Side-chain changes in a nanobody modelled against a Butyrivibrio LSM domain protein

A tyrosine in a strand near the C-terminus, flanked by isoleucines and followed by a short tail, marked the site studied on the target, an LSM domain protein from Butyrivibrio. The binder was a 126-residue nanobody, numbered here sequentially rather than by an antibody scheme. Every structure and binding outcome below came from computation, not experiment.

Target sequence: MKLKQFYNKKVNIVTKEEIAFSGVVTEYFYPDENESGKESIVIDSSSGNPVEFYEEDIKIIYNQDII

Starting nanobody: QVQLVESGGGSVQAGGSLRLSCAASGNISDNFAMGWFRQAPGKEREGVAALIPLVRETYYADSVKGRFTVSLDNAKNTVYLQMNSLKPEDTALYYCAAVEAGGNSKLLDPDDYDYWGQGTQVTVSA

In the starting model, the nanobody's Phe32 (CDR1), Ile52 and Glu57 (CDR2) met the target's Tyr62, while CDR3 reached target residues Gln5, Phe6, Asn63, Asp65 and Ile66. At each step a script changed the template, meaning the best design so far, and the variant was compared with it.

Step 1. Predicted binding to the target after A101G was essentially unchanged. Neither residue at this CDR3 position made a lasting contact. The binder's Phe32 gained contact with the target's Ile60, while its Gly103 lost a backbone hydrogen bond with the target's Asn63. The change was not retained.

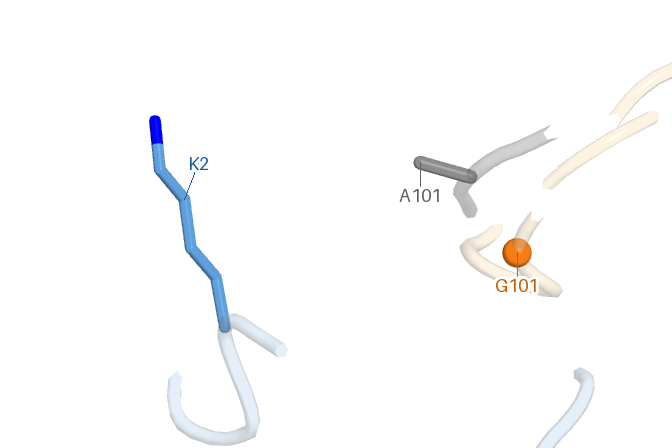
A101G near the target's Lys2, with the old side chain gray, the new one orange and target residues blue, as in all close-ups. These views use one predicted model apiece and draw its polar contacts as dashes; the text counts only contacts that most of the models share.

Step 2. Against the target, the variant with F32Y, G103E, N104R and L107F was predicted to perform worse than the template. No reliable pose emerged. The changes removed Asn104, which had hydrogen-bonded to the target's Gln5 and Asn63, and enlarged Leu107, which had rested on the target's Ile66; their effects could not be separated.

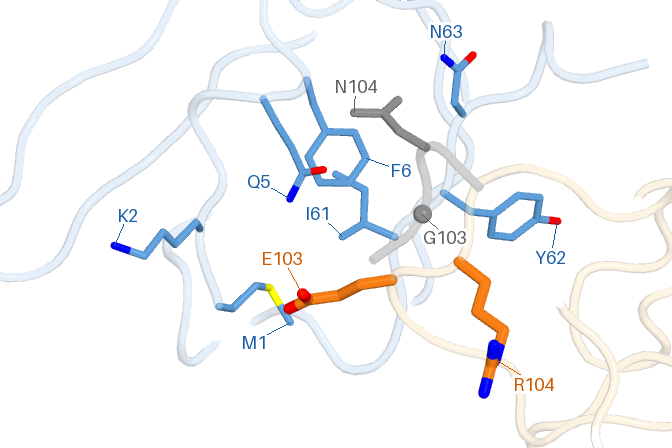
G103E and N104R, with target residues including Gln5, Phe6 and Asn63.

Step 3. On this prediction, F32Y, I52D, L54I and S105Y together would make binding weaker. The variant could not be placed with confidence. Ile52 had lain against the target's Tyr62, and a charged aspartate may have suited that ring poorly, although the other changes could also have contributed.

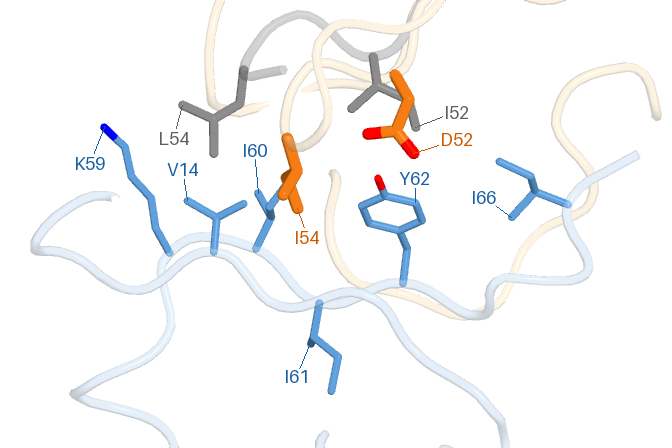
L54I and I52D, superposed on the earlier pose, near the target's Val14, Ile60 and Tyr62.

Step 4. Predicted binding after L54V, E57D, G103F and N104V improved, and the variant became the template. The pose shifted. In CDR3, Phe103 added a ring against the target's Lys2, Leu3, Phe6, Glu55 and Ile61, while Val104 gave up the asparagine's hydrogen bonds for contact with the target's Ile60 and a backbone bond with Ile61. In CDR2, Val54 met the target's Val14 and Glu18, and the shorter Asp57 no longer hydrogen-bonded to its Tyr62. Greater nonpolar burial plausibly helped, but no change was tested alone.

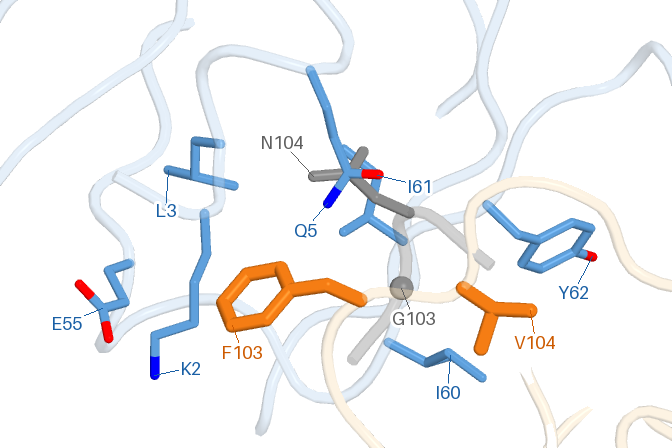
G103F and N104V, with the old binder superposed on the new pose, near the target's Leu3, Ile60 and Ile61.

Step 5. The variant with D30E, N31D, V54R and G102I was predicted to perform far worse than the template. It yielded no dependable pose. Glu30 kept a negative charge at a position that had been near the target's Glu18, and Arg54 put a long, charged chain where valine had met the target's Val14. Ile102 replaced a glycine whose backbone had bonded to the target's Lys59 and Ile61. Any of these might have interfered.

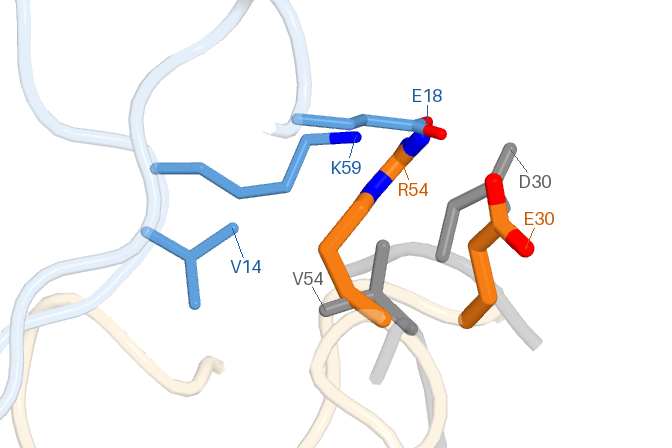
V54R and D30E, superposed on the earlier pose, near the target's Val14, Glu18 and Lys59.

Step 6. On this prediction, Y59L, G102T, L107Y and L108F would make binding much weaker. The arrangement of the complex became uncertain. The binder's Tyr59, Leu107 and Leu108 had all touched the target's Ile66, so one cluster was altered three times over. Leucine at 59 also lacked the hydroxyl needed to hydrogen-bond to the target's Tyr62.

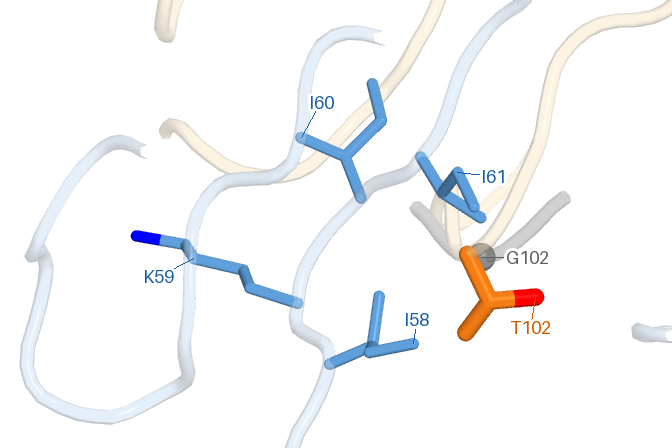
G102T beside target residues Ile58 to Ile61.

Step 7. Predicted binding after I52P was reduced. Isoleucine had spanned the target's Ile60 and Tyr62, whereas proline reached only Tyr62. The neighbouring Pro53 took up contact with Ile60, apparently without compensating, and the binder's Lys106 lost contact with the target's Asn63.

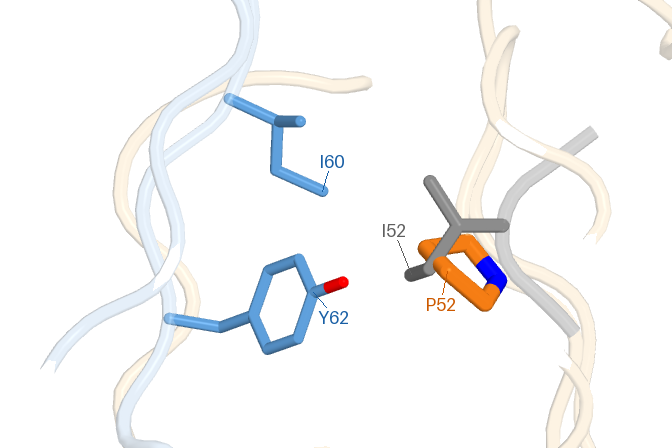
I52P beside the target's Ile60 and Tyr62.

Step 8. Against the target, the L108F variant was expected to perform worse than the template. Like leucine, phenylalanine lay against the target's Ile66 and Ile67 and formed a backbone bond with Ile66. The binder's Val104 even gained contact with the target's Tyr62, so the contacts did not explain the decline.

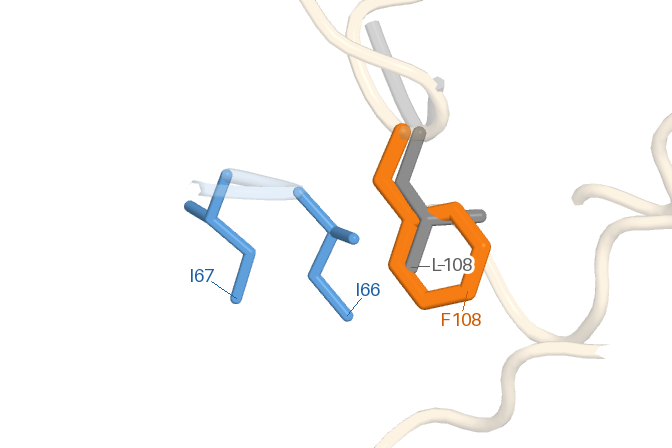
L108F beside the target's Ile66 and Ile67.

Step 9. On this prediction, G102E, F103V, L107A and L108P would weaken binding greatly. No trustworthy pose was found. Valine and alanine shrank two nonpolar contacts in CDR3, and proline, which has no amide hydrogen, could have disrupted backbone pairing with the target's Ile66.

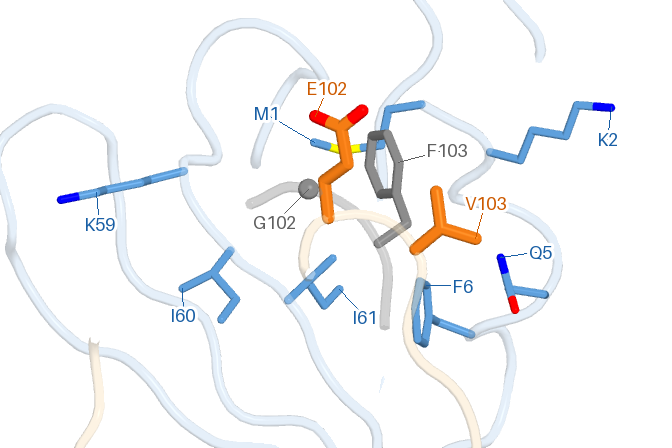
F103V and G102E, with target residues including Phe6, Lys59 and Ile61.

Step 10. Predicted binding after N31L fell sharply. The variant had no convincing pose, although Asn31, in CDR1, had only grazed the target's Lys59. So marginal a contact could not account for the result.

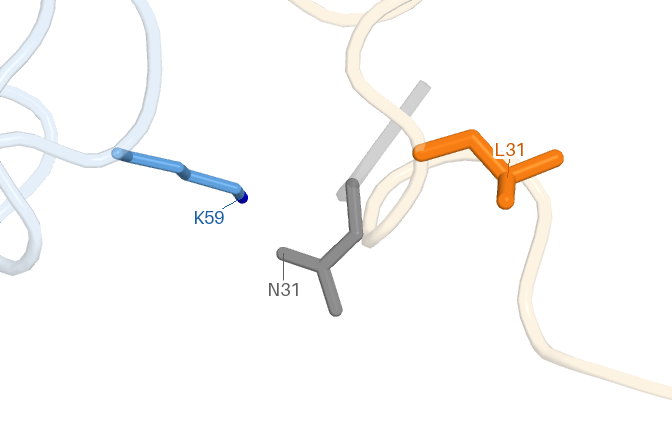
N31L near the target's Lys59.

Step 11. The G102R variant was predicted to perform better than the template and replaced it. Arginine kept the backbone bond with the target's Ile61 and lay along Lys59, though without glycine's backbone bond to it. It added a salt bridge to the target's Glu55 and hydrogen bonds to the backbone of Glu55 and Ile58. These probably outweighed the nearby positive charge of the target's Lys16. The binder's Asp30 also no longer sat close to the target's Glu18.

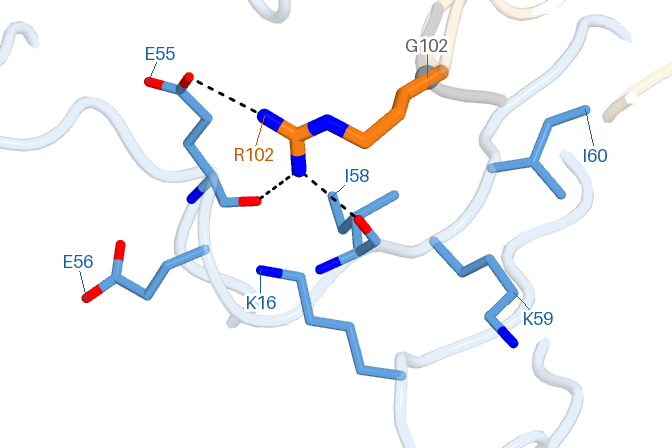
G102R among target residues including Lys16, Glu55, Ile58 and Lys59.

Step 12. On this prediction, Y59A, F103I, S105T and K106Y would make binding much weaker. The complex could not be modelled reliably. Two aromatic rings had been removed, one from the target's Tyr62 and Ile66 and the other from the patch around its Leu3 and Phe6. Lys106, which had contacted the target's tail, was replaced as well.

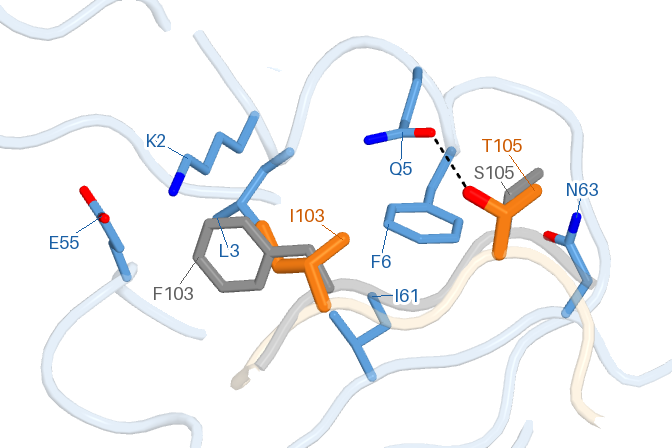
F103I and S105T, with target residues including Leu3, Gln5, Phe6 and Asn63.

Step 13. Predicted binding after I28T, F32L, R56Q and A101G improved, and all four were carried forward. Leu32 met the target's Lys59 and Ile60 as phenylalanine had, and the other new residues made no persistent contact. Elsewhere, the binder's Val104 gained contact with the target's Ile60 and Tyr62, and its Lys106 with Asp65. The benefit may therefore have been indirect; A101G alone had been neutral in the starting design.

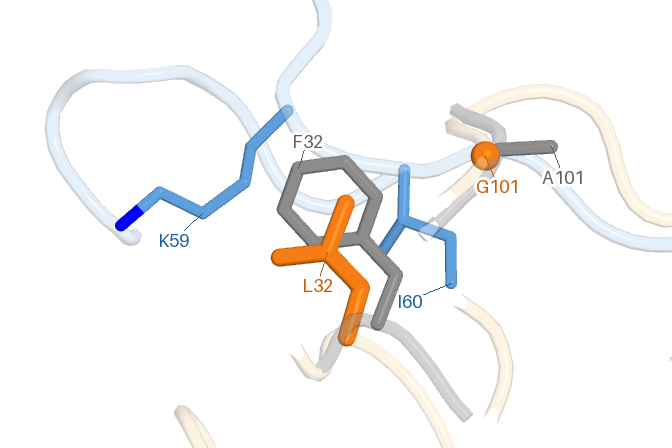
F32L and A101G near the target's Lys59 and Ile60.

Step 14. The variant with N31I, P53V, V99G and D111E was predicted to perform far better than the template and took its place. None of these positions steadily touched the target, before or after. The binder's Ser105 gained a backbone hydrogen bond to the target's Asn63, while its Leu32 lost contact with Ile60. These small differences hardly explained the gain, which may have reflected altered loop conformations.

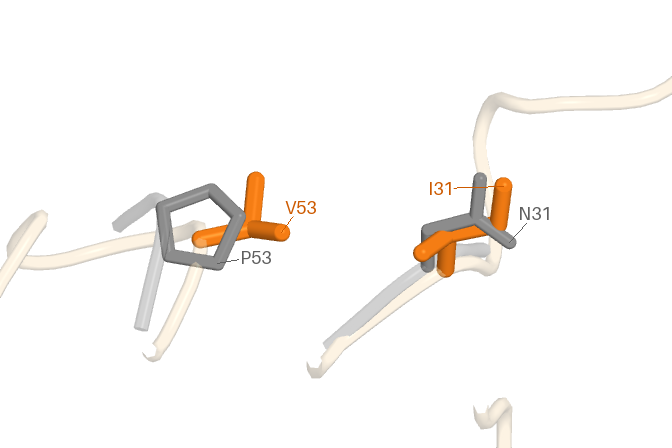
N31I and P53V, with no target residue close enough to be drawn.

Step 15. On this prediction, L107F would make binding much weaker. The ring still touched the target's Tyr62 and Ile66, but binder residues 107 and 108 both lost their backbone bonds with Ile66. The hydrogen bond to Tyr62 passed from the binder's Tyr59 to its Asp57. The bulkier side chain appeared to have pushed CDR3 out of its pairing with the tail.

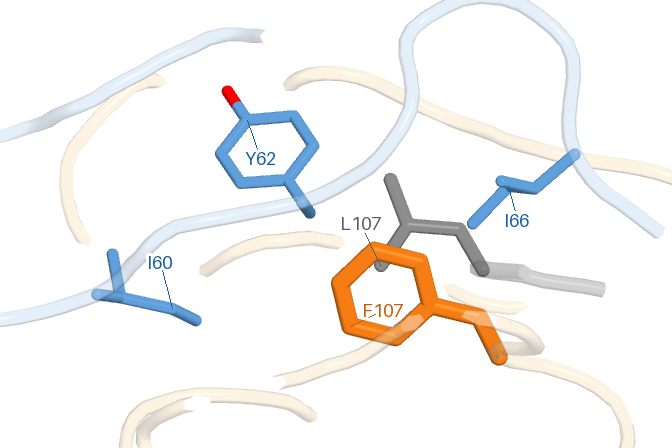
L107F beside the target's Ile60, Tyr62 and Ile66.

Step 16. Predicted binding after F103I, V104T, L107F and D109T was greatly reduced. No pose was well supported. L107F had been damaging alone and may have sufficed. The variant also lost the ring at 103 and placed a hydroxyl at 104, where valine had met the target's Ile60 and Tyr62.

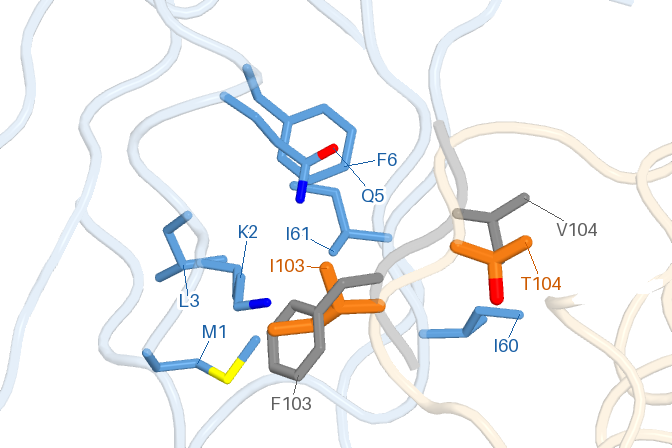
F103I and V104T, with target residues including Phe6, Ile60 and Ile61.

Step 17. The variant with L32F, I52K, F103Y and D109S was expected to perform far worse than the template. Its placement on the target was unresolved. Lys52 brought charge to a position that had met the target's Ile60 and Tyr62, and Tyr103 added a hydroxyl to the ring that had met its Leu3, Phe6 and Ile61. Either could have been costly in such nonpolar surroundings.

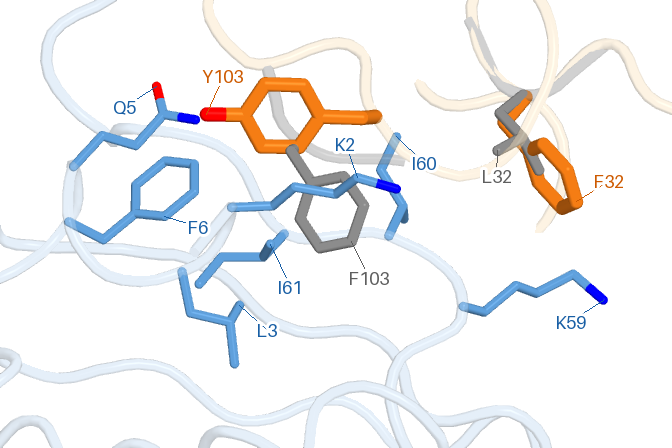
F103Y and L32F, superposed on the earlier pose, near the target's Leu3, Phe6, Lys59 and Ile60.

Step 18. On this prediction, Y59N would weaken binding greatly. Tyrosine had hydrogen-bonded to the target's Tyr62 and rested against both it and Ile66, whereas asparagine touched only Ile67. The binder's Asp57 picked up contacts with Tyr62, but its Val54 and Val55 lost contacts with the target, suggesting that the tyrosine had helped seat CDR2.

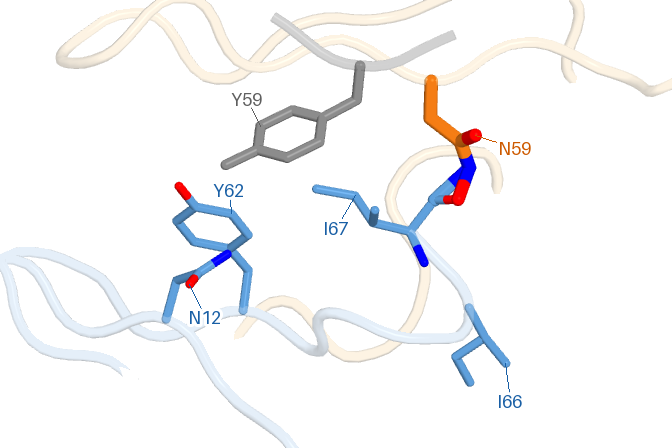
Y59N among the target's Asn12, Tyr62, Ile66 and Ile67.

Step 19. Predicted binding after V54L, R102G, V104N and S105E dropped steeply. No credible pose remained. Three changes restored starting residues, giving up Arg102's salt bridge to the target's Glu55 and Val104's nonpolar surface. The fourth replaced a serine that had hydrogen-bonded to the target's Gln5.

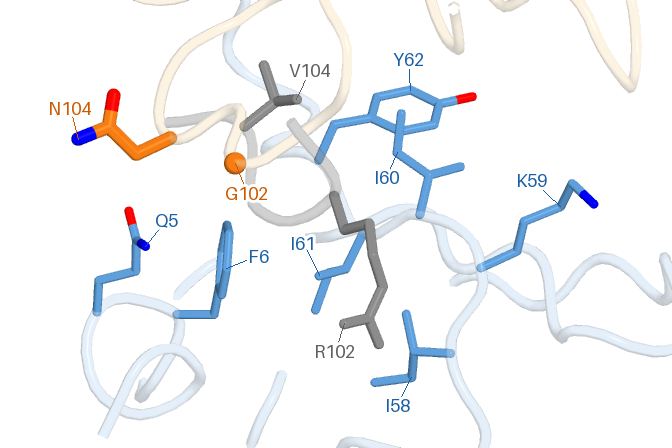
R102G and V104N, superposed on the earlier pose, near the target's Gln5, Ile60 and Tyr62.

The best design overall was that of step 14, which also carried the changes from steps 4, 11 and 13. It had a confidently modelled interface and was predicted to bind far better than the starting nanobody.

Final nanobody: QVQLVESGGGSVQAGGSLRLSCAASGNTSDILAMGWFRQAPGKEREGVAALIVVVQDTYYADSVKGRFTVSLDNAKNTVYLQMNSLKPEDTALYYCAAGEGRFVSKLLDPEDYDYWGQGTQVTVSA

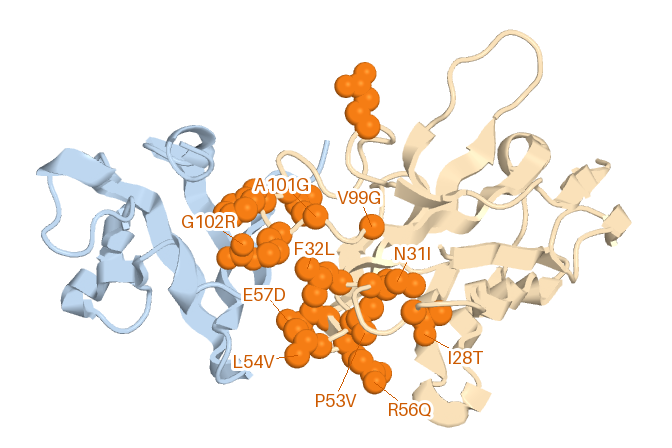
The final complex, with the target pale blue, the binder pale orange and side chains differing from the start as orange spheres.

For this target, the predictions favored a CDR3 whose backbone paired with target residues Ile61, Asn63 and Ile66. Along that loop they favored arginine at 102 to reach the target's Glu55, phenylalanine at 103 against its Leu3, Phe6 and Ile61, and valine at 104 over its Ile60 and Tyr62, although the last two were never tested singly. Leucines at 107 and 108 suited the target's tail. In CDR2, Ile52 and Tyr59 held the target's Tyr62, while Val54 and Val55 covered its Val14.

The clearest changes to avoid, on these predictions, were phenylalanine at binder positions 107 or 108, proline at 52, asparagine at 59 and leucine at 31. Charge at 52 and substitutes for Phe103 also fared poorly, but only in combinations. Positions with little or no target contact mattered too, and resisted simple rules: leucine at 31 was strongly disfavored, yet isoleucine there belonged to the best design.